Reshaping a nanobody against diphthamide biosynthesis protein 3

A proline flanked by two cysteines marks a loop on the target, diphthamide biosynthesis protein 3 from Basidiomycota. The surrounding site offers a nanobody another proline, tyrosines and several acidic side chains. All structures and outcomes here are computed predictions, and none has been checked by experiment.

Target sequence: MVAYYDEVEIEDMVFDDVKGVYHYPCPCGDRFEISKAQLANYEDVATCPSCSLIIRVVYDPLDFEDEDTGSTTENESEAEDTNLKKD

Starting nanobody: EVQLVESGGGLVQAGGSLRLSCAASGFTFSIIWDGWYRQAPGKQRVVVASINKKGSTYYANSVKGRFTISRDNAKNTVYLQMNSLKPEDTAVYYCARVEFYEGEFYESWGQGTQVTVSS

A model of the two together, with the target as the first chain:
Amino acid sequence: MVAYYDEVEIEDMVFDDVKGVYHYPCPCGDRFEISKAQLANYEDVATCPSCSLIIRVVYDPLDFEDEDTGSTTENESEAEDTNLKKD
Amino acid sequence: EVQLVESGGGLVQAGGSLRLSCAASGFTFSIIWDGWYRQAPGKQRVVVASINKKGSTYYANSVKGRFTISRDNAKNTVYLQMNSLKPEDTAVYYCARVEFYEGEFYESWGQGTQVTVSS
């Protein structure tokens, strides 16, 4: 069983353009982080680099289609499958 | 902007109890979490306990089973009940609140209250 500290809407996270991650304050004094690449790969767990706390990120995977020209069109096939890797 | 004021610190013998209070005043946004932190001389400030907006709690391993964080929303006050105190619990205790407003996080800290546990 995975115990999340919180479930957080991605709209309540802040994006760091330099690191390419969304972040959210961790009570340990660091930040939970998750990258756009992770979100595009159906990962919904943001982790803290300094402690073992985790949060679940609530988001729409379609919002994270690759913005690079041409390659993002293949992301439409992802709507055919449910994401079953979440435990 | 929220202001946080700790109270309830003091000198106590090992095995004793204290209850810290963190009274919040001023304008409050959407609370992410409240927390208690402590800093012993020469050491970094570390989290002791936290409570998020849904009431879920986190405790450092060193205080589990001895400390309890709680929040009274009507009084806008966060408490830390500290039981079975040990000399290693001696530190300045700080409360902190993180809030979210218009896409930004705001972190507020109290001035701290000294807790001294004598053997």
């Amino acid at each position: 069983m995975v115990a999340y500290y919180d479930e957080v809407e991605i709209e309540d996270m802040v994006f760091d353009d330099v690191k390419g991650v969304y972040h959210y304050p961790c009570p340990c004094g660091d930040r939970f982080e998750i990258s756009k690449a992770q979100l595009a790969n159906y990962e919904d767990v943001a982790t803290c680099p300094s402690c073992s706390l985790i949060i679940r990120v609530v988001y729409d995977p379609l919002d994270f289609e690759d913005e690079d020209t041409g390659s993002t069109t293949e992301n439409e096939s992802e709507a055919e499958d449910t994401n079953l890797k979440k435990d | 902007e929220v202001q946080l004021v700790e109270s309830g610190g003091g000198l106590v013998q090992a095995g004793g109890s204290l209850r810290l209070s963190c009274a919040a005043s001023g304008f409050t946004f959407s609370i992410i979490w409240d927390g208690w932190y402590r800093q012993a001389p020469g050491k970094q400030r570390v989290v002791v306990a936290s409570i998020n907006k849904k009431g879920s709690t986190y405790y450092a391993n060193s205080v589990k089973g001895r400390f309890t964080i709680s929040r009274d929303n009507a009084k806008n006050t966060v408490y830390l009940q500290m039981n079975s105190l040990k000399p290693e619990d001696t530190a300045v205790y700080y409360c902190a609140r993180v809030e979210f407003y218009e896409g930004e996080f705001y972190e507020s800290w109290g001035q701290g209250t000294q807790v001294t546990v004598s053997s």

Each design is made from, and compared with, the best one so far, called the parent. Edits are always to the binder.

What does V98I do in CDR3, where the binder's valine rests on target Pro25? Predicted affinity is essentially unchanged, and the parent stays. Isoleucine touches the same proline, so its extra carbon seems to add nothing useful.

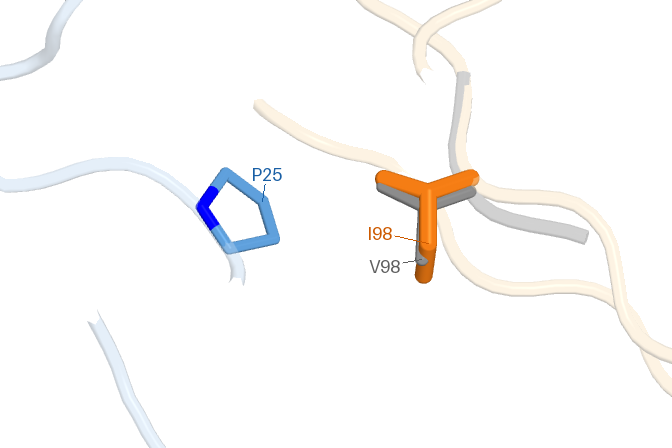
V98I beside target Pro25, with the old side chain gray, the new one orange and the target blue. Here and below, any dashes link polar atoms that lie close in one sampled model; a bond that most other predictions lack is treated as absent in the text.

In CDR2, binder Tyr58 lies against target Tyr5 and Leu53, so how does Y58R fare? The design is predicted to bind more weakly and is dropped. Arginine keeps both neighbours and hydrogen-bonds to the backbone of target Ala3 and Tyr4. Those bonds may not repay swapping an aromatic ring for a flexible, charged chain.

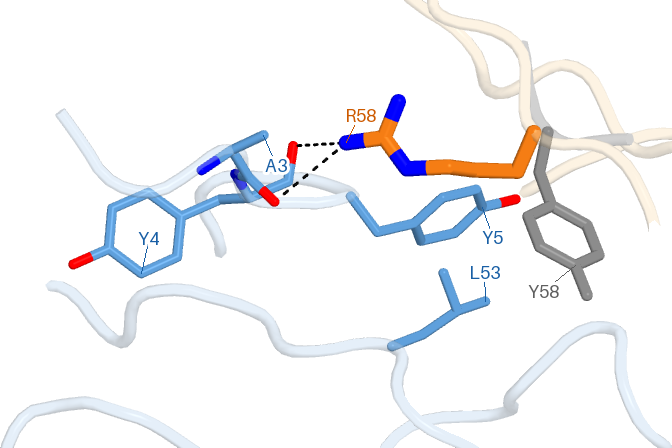
Y58R with target Ala3, Tyr4, Tyr5 and Leu53.

What follows from K53S with E104R, when binder Lys53 only grazes target Asp12 and binder Glu104 has no lasting contact? The pair is expected to enhance affinity, and both edits are carried forward. Neither new residue steadily touches the target, so the contacts do not explain the gain, and neither edit can be credited alone.

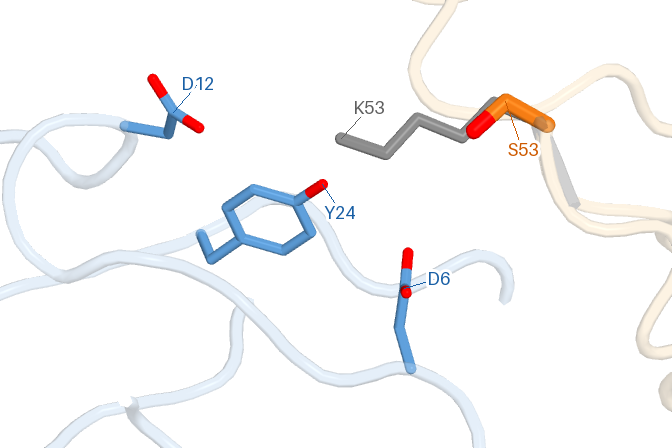
K53S with target Asp6, Asp12 and Tyr24.

Binder Asn52 leans on target Tyr5 and hydrogen-bonds to its backbone and to target Asp6. What does N52I bring? It is expected to reduce affinity, so asparagine stays. Isoleucine touches both residues, but its side chain cannot hydrogen-bond. Binder Trp33 and Tyr37 also lose their bonds to the target backbone, suggesting that the asparagine helps seat the wider interface.

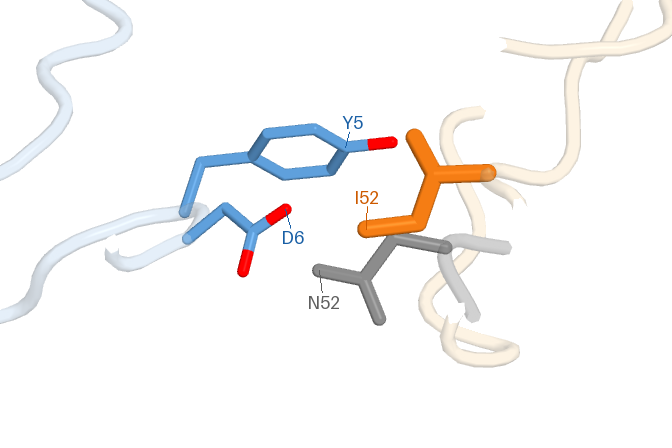
N52I with target Tyr5 and Asp6.

In CDR1, binder Trp33 covers target Tyr5, Pro25, Cys26 and Pro27 and hydrogen-bonds to the Pro25 backbone. How does W33I compare? This design is predicted to bind more tightly and becomes the parent. Isoleucine touches only Pro27, but binder Ile32 now reaches Pro25, and binder Tyr58 meets Pro27 as framework residues Tyr37 and Val47 leave it. The smaller hydrophobic side chain may let the nanobody settle differently around the prolines.

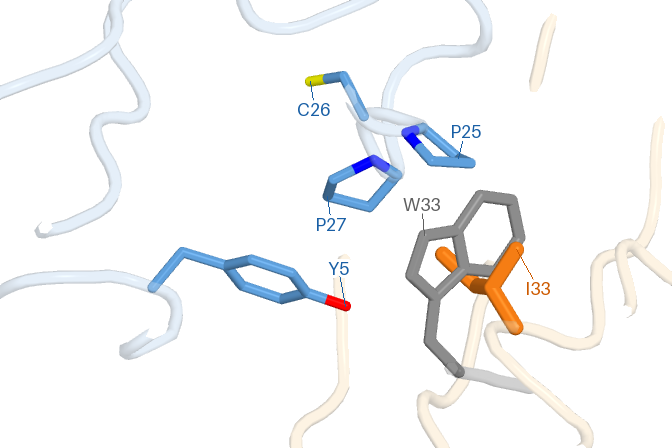
W33I with target Tyr5, Pro25, Cys26 and Pro27.

What is the effect of K54Y, where the binder's lysine lies against target Asp6 and forms a salt bridge with it? Weaker binding is predicted, and lysine is retained. Tyrosine still touches Asp6 but is neutral, so losing the charge pair is the likely cost.

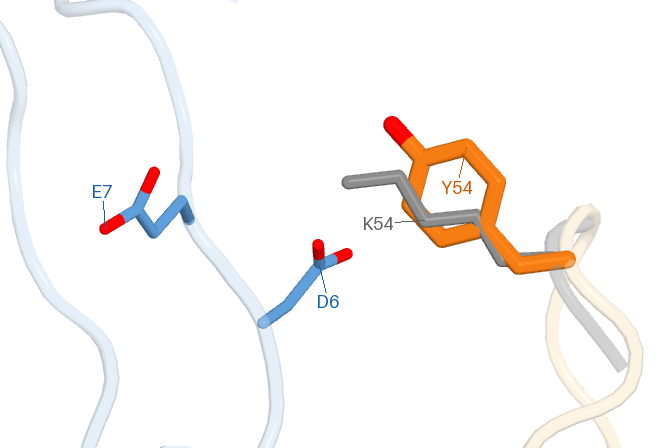
K54Y with target Asp6 and Glu7.

With binder Ile33 resting on target Pro27, what comes of I33T? The edit is expected to reduce affinity and is discarded. Threonine loses Pro27 and merely brushes target Tyr5, although binder Val47 returns to the proline. Threonine is probably too short and polar to cover that nonpolar ring.

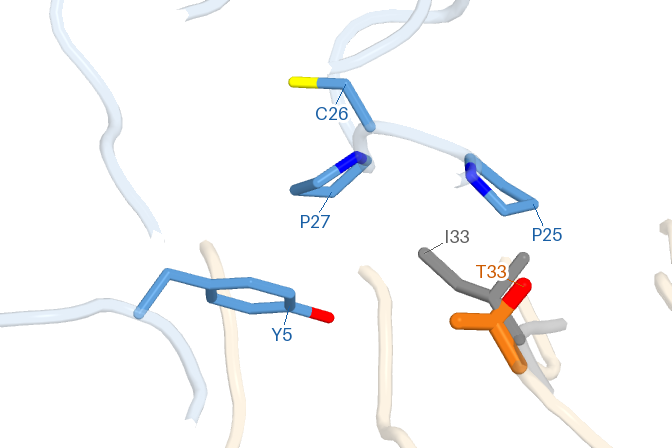
I33T with target Tyr5, Pro25, Cys26 and Pro27.

In CDR3, binder Phe105 nestles among target Val14, His23, Tyr24 and Pro25. What happens with F105I? The design is predicted to bind far more weakly, and the parent stands. Isoleucine keeps Val14 and Pro25 but misses His23 and Tyr24. A broad, flat ring appears to span this patch as a branched chain cannot.

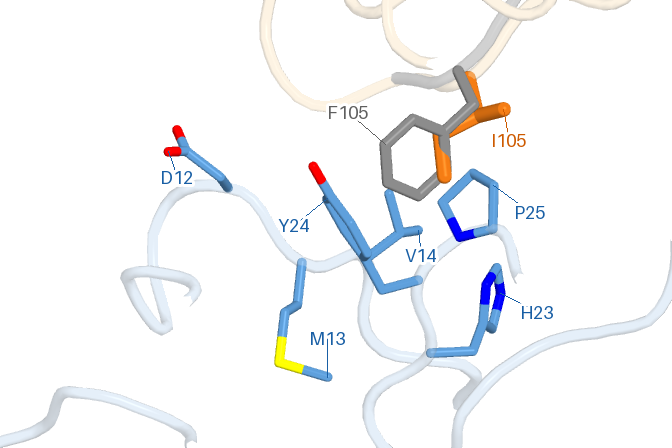
F105I with target Val14, His23, Tyr24 and Pro25.

How does I33W with K54G fare, given that binder Ile33 touches target Pro27 and binder Lys54 pairs with target Asp6? Together they are expected to reduce affinity, and neither is kept. Tryptophan recovers its earlier contacts, including the Pro25 backbone bond, while binder Ile32 and Tyr58 leave the prolines. Glycine has no stable contact. Both the reverted packing and the missing salt bridge could contribute.

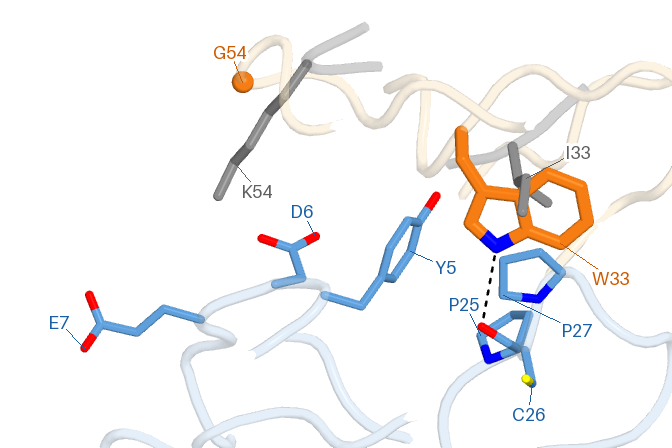
I33W and K54G with target Tyr5, Asp6, Pro25, Cys26 and Pro27.

What does F105V do in place of the ring that spans target Val14, His23, Tyr24 and Pro25? Much weaker binding is predicted, so phenylalanine remains. The variant cannot be placed reliably on the target, leaving its contacts unknown. Valine is presumably too small to fill the patch.

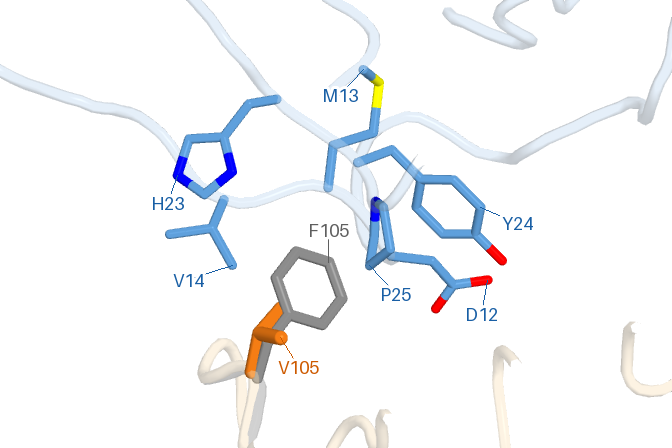
F105V laid onto the parent's pose, with target Val14, His23, Tyr24 and Pro25.

Binder Val98 sits on target Pro25, and binder Gly103 skims target Val14. What results from V98L with G103I? This design is predicted to bind more weakly and is set aside. Leucine still meets Pro25, now joined by binder Ile33, and the new isoleucine hardly reaches Val14. These contacts explain neither the loss nor which edit causes it.

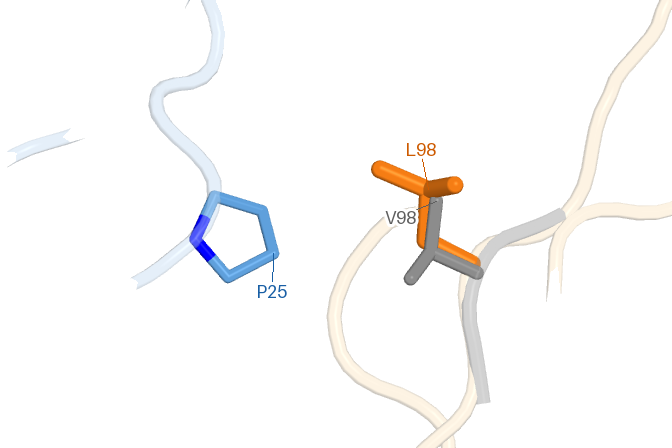
V98L beside target Pro25, with the old binder laid onto the new pose.

What about S56R with V98M, where the binder's serine lightly touches target Tyr5 and its valine meets target Pro25? Affinity is expected to stay about level, so the parent is kept. Arginine lies along Tyr5 and hydrogen-bonds to the backbone of target Tyr4 and Tyr5, while methionine keeps Pro25. The cost of ordering long side chains may cancel the new bonds, or the edits may offset each other.

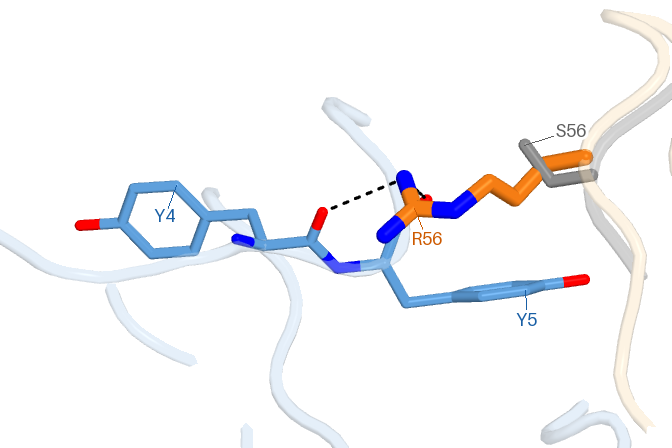
S56R with target Tyr4 and Tyr5.

How does F105Y turn out, adding a hydroxyl to the ring that contacts target Val14, His23, Tyr24 and Pro25? It is expected to reduce affinity and is not adopted. Tyrosine hydrogen-bonds to the backbone of target Asp12 and His23 and keeps the packing, except against His23. Taking the hydroxyl out of water may cost more than its bonds return.

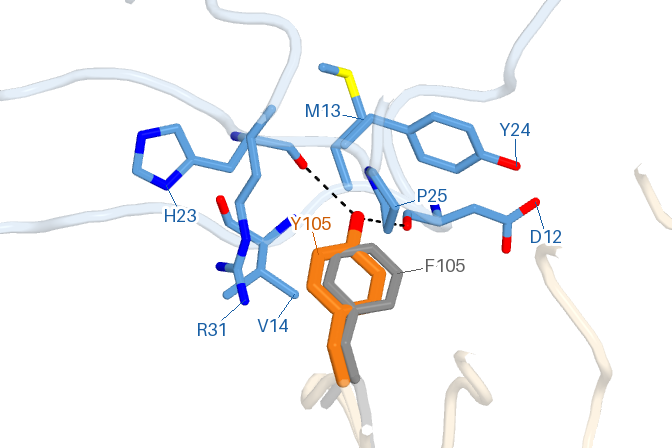
F105Y with target Asp12, Val14, His23, Tyr24 and Pro25.

Binder Tyr58 now lies against target Pro27, Cys28 and Leu53, so what does Y58W change? Tighter binding is predicted, making this design the parent. Tryptophan keeps Pro27 and Cys28 but gives up Leu53. It gains no partner, so the reason is uncertain, though its wider ring may cover the loop more closely.

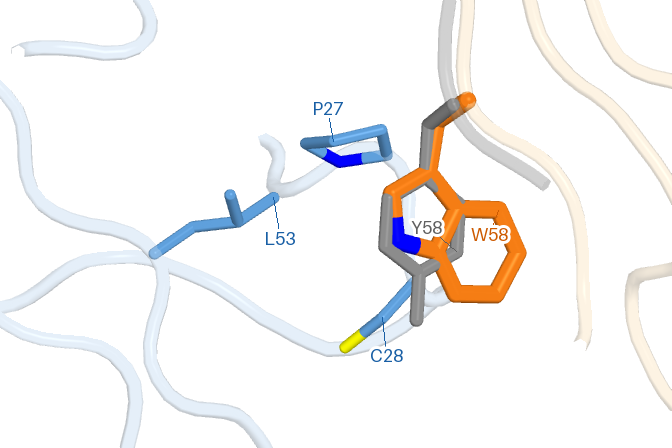
Y58W with target Pro27, Cys28 and Leu53.

What comes of W58Y with F100P, when binder Trp58 covers target Pro27 and Cys28 and binder Phe100 rests on target Asp12? The pair is expected to reduce affinity sharply and is rejected. Tyrosine regains target Leu53, proline has no steady contact, and binder Phe105 trades target His23 for Met13. Undoing the tryptophan probably explains only part of so large a loss; proline removes an aromatic contact and may also bend CDR3.

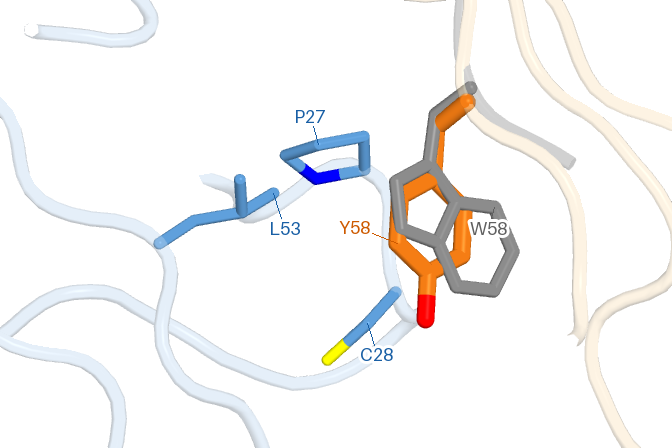
W58Y with target Pro27, Cys28 and Leu53.

Binder Ile32 fits against target Tyr24 and Pro25. What does I32W do there? The design is predicted to bind much more weakly, and isoleucine stays. No dependable bound arrangement emerges, but the bulky ring plausibly lacks room.

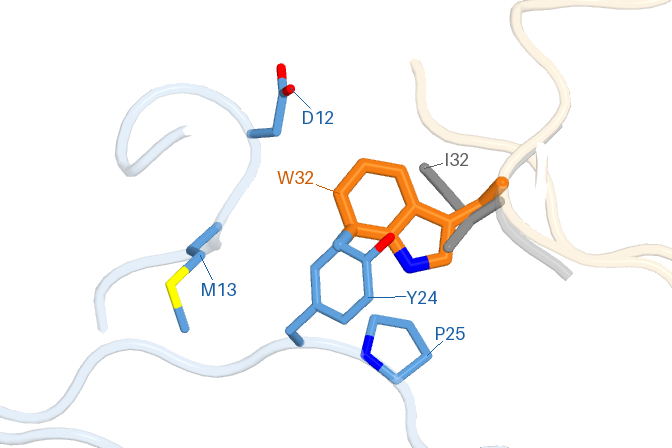
I32W with target Asp12, Met13, Tyr24 and Pro25.

The best design overall carries W33I, K53S, Y58W and E104R. It is predicted to bind far more tightly than the starting nanobody, and its interface is modelled with confidence.

Final sequence: EVQLVESGGGLVQAGGSLRLSCAASGFTFSIIIDGWYRQAPGKQRVVVASINSKGSTWYANSVKGRFTISRDNAKNTVYLQMNSLKPEDTAVYYCARVEFYEGRFYESWGQGTQVTVSS

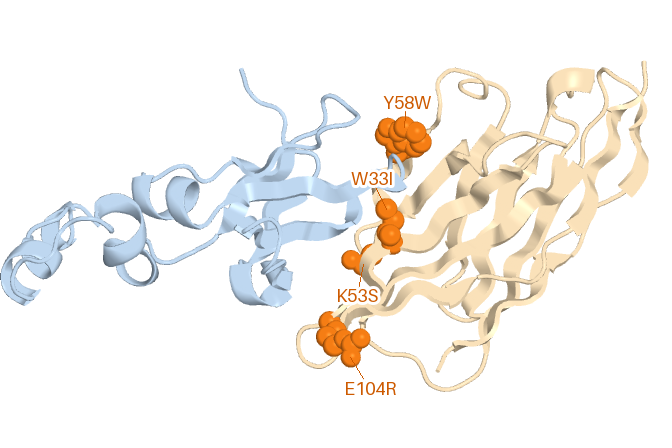
The final complex, with the target pale blue, the binder pale orange and the side chains that differ from the start as orange spheres.

The predictions favor a binder that covers the target's prolines with hydrophobic side chains of suitable size: Ile32 on Tyr24 and Pro25, Ile33 on Pro27, and Trp58 on Pro27 and Cys28. Valine suffices at binder position 98, beside Pro25. Position 105 does best with phenylalanine across target Val14, His23, Tyr24 and Pro25, and binder Phe100 is probably worth keeping against target Asp12. The favored polar contacts come from CDR2, where Asn52 hydrogen-bonds to target Tyr5 and Lys54 pairs with target Asp6. Binder Ser53 and Arg104 are supported only as a pair.

The predictions argue against great bulk at binder position 32, tryptophan or a small polar residue at 33, arginine at 58, and branched or hydroxyl-bearing replacements at 105. They also discourage giving up the polar contacts at 52 and 54, or trading well-fitted aromatic packing for extra hydrogen bonds.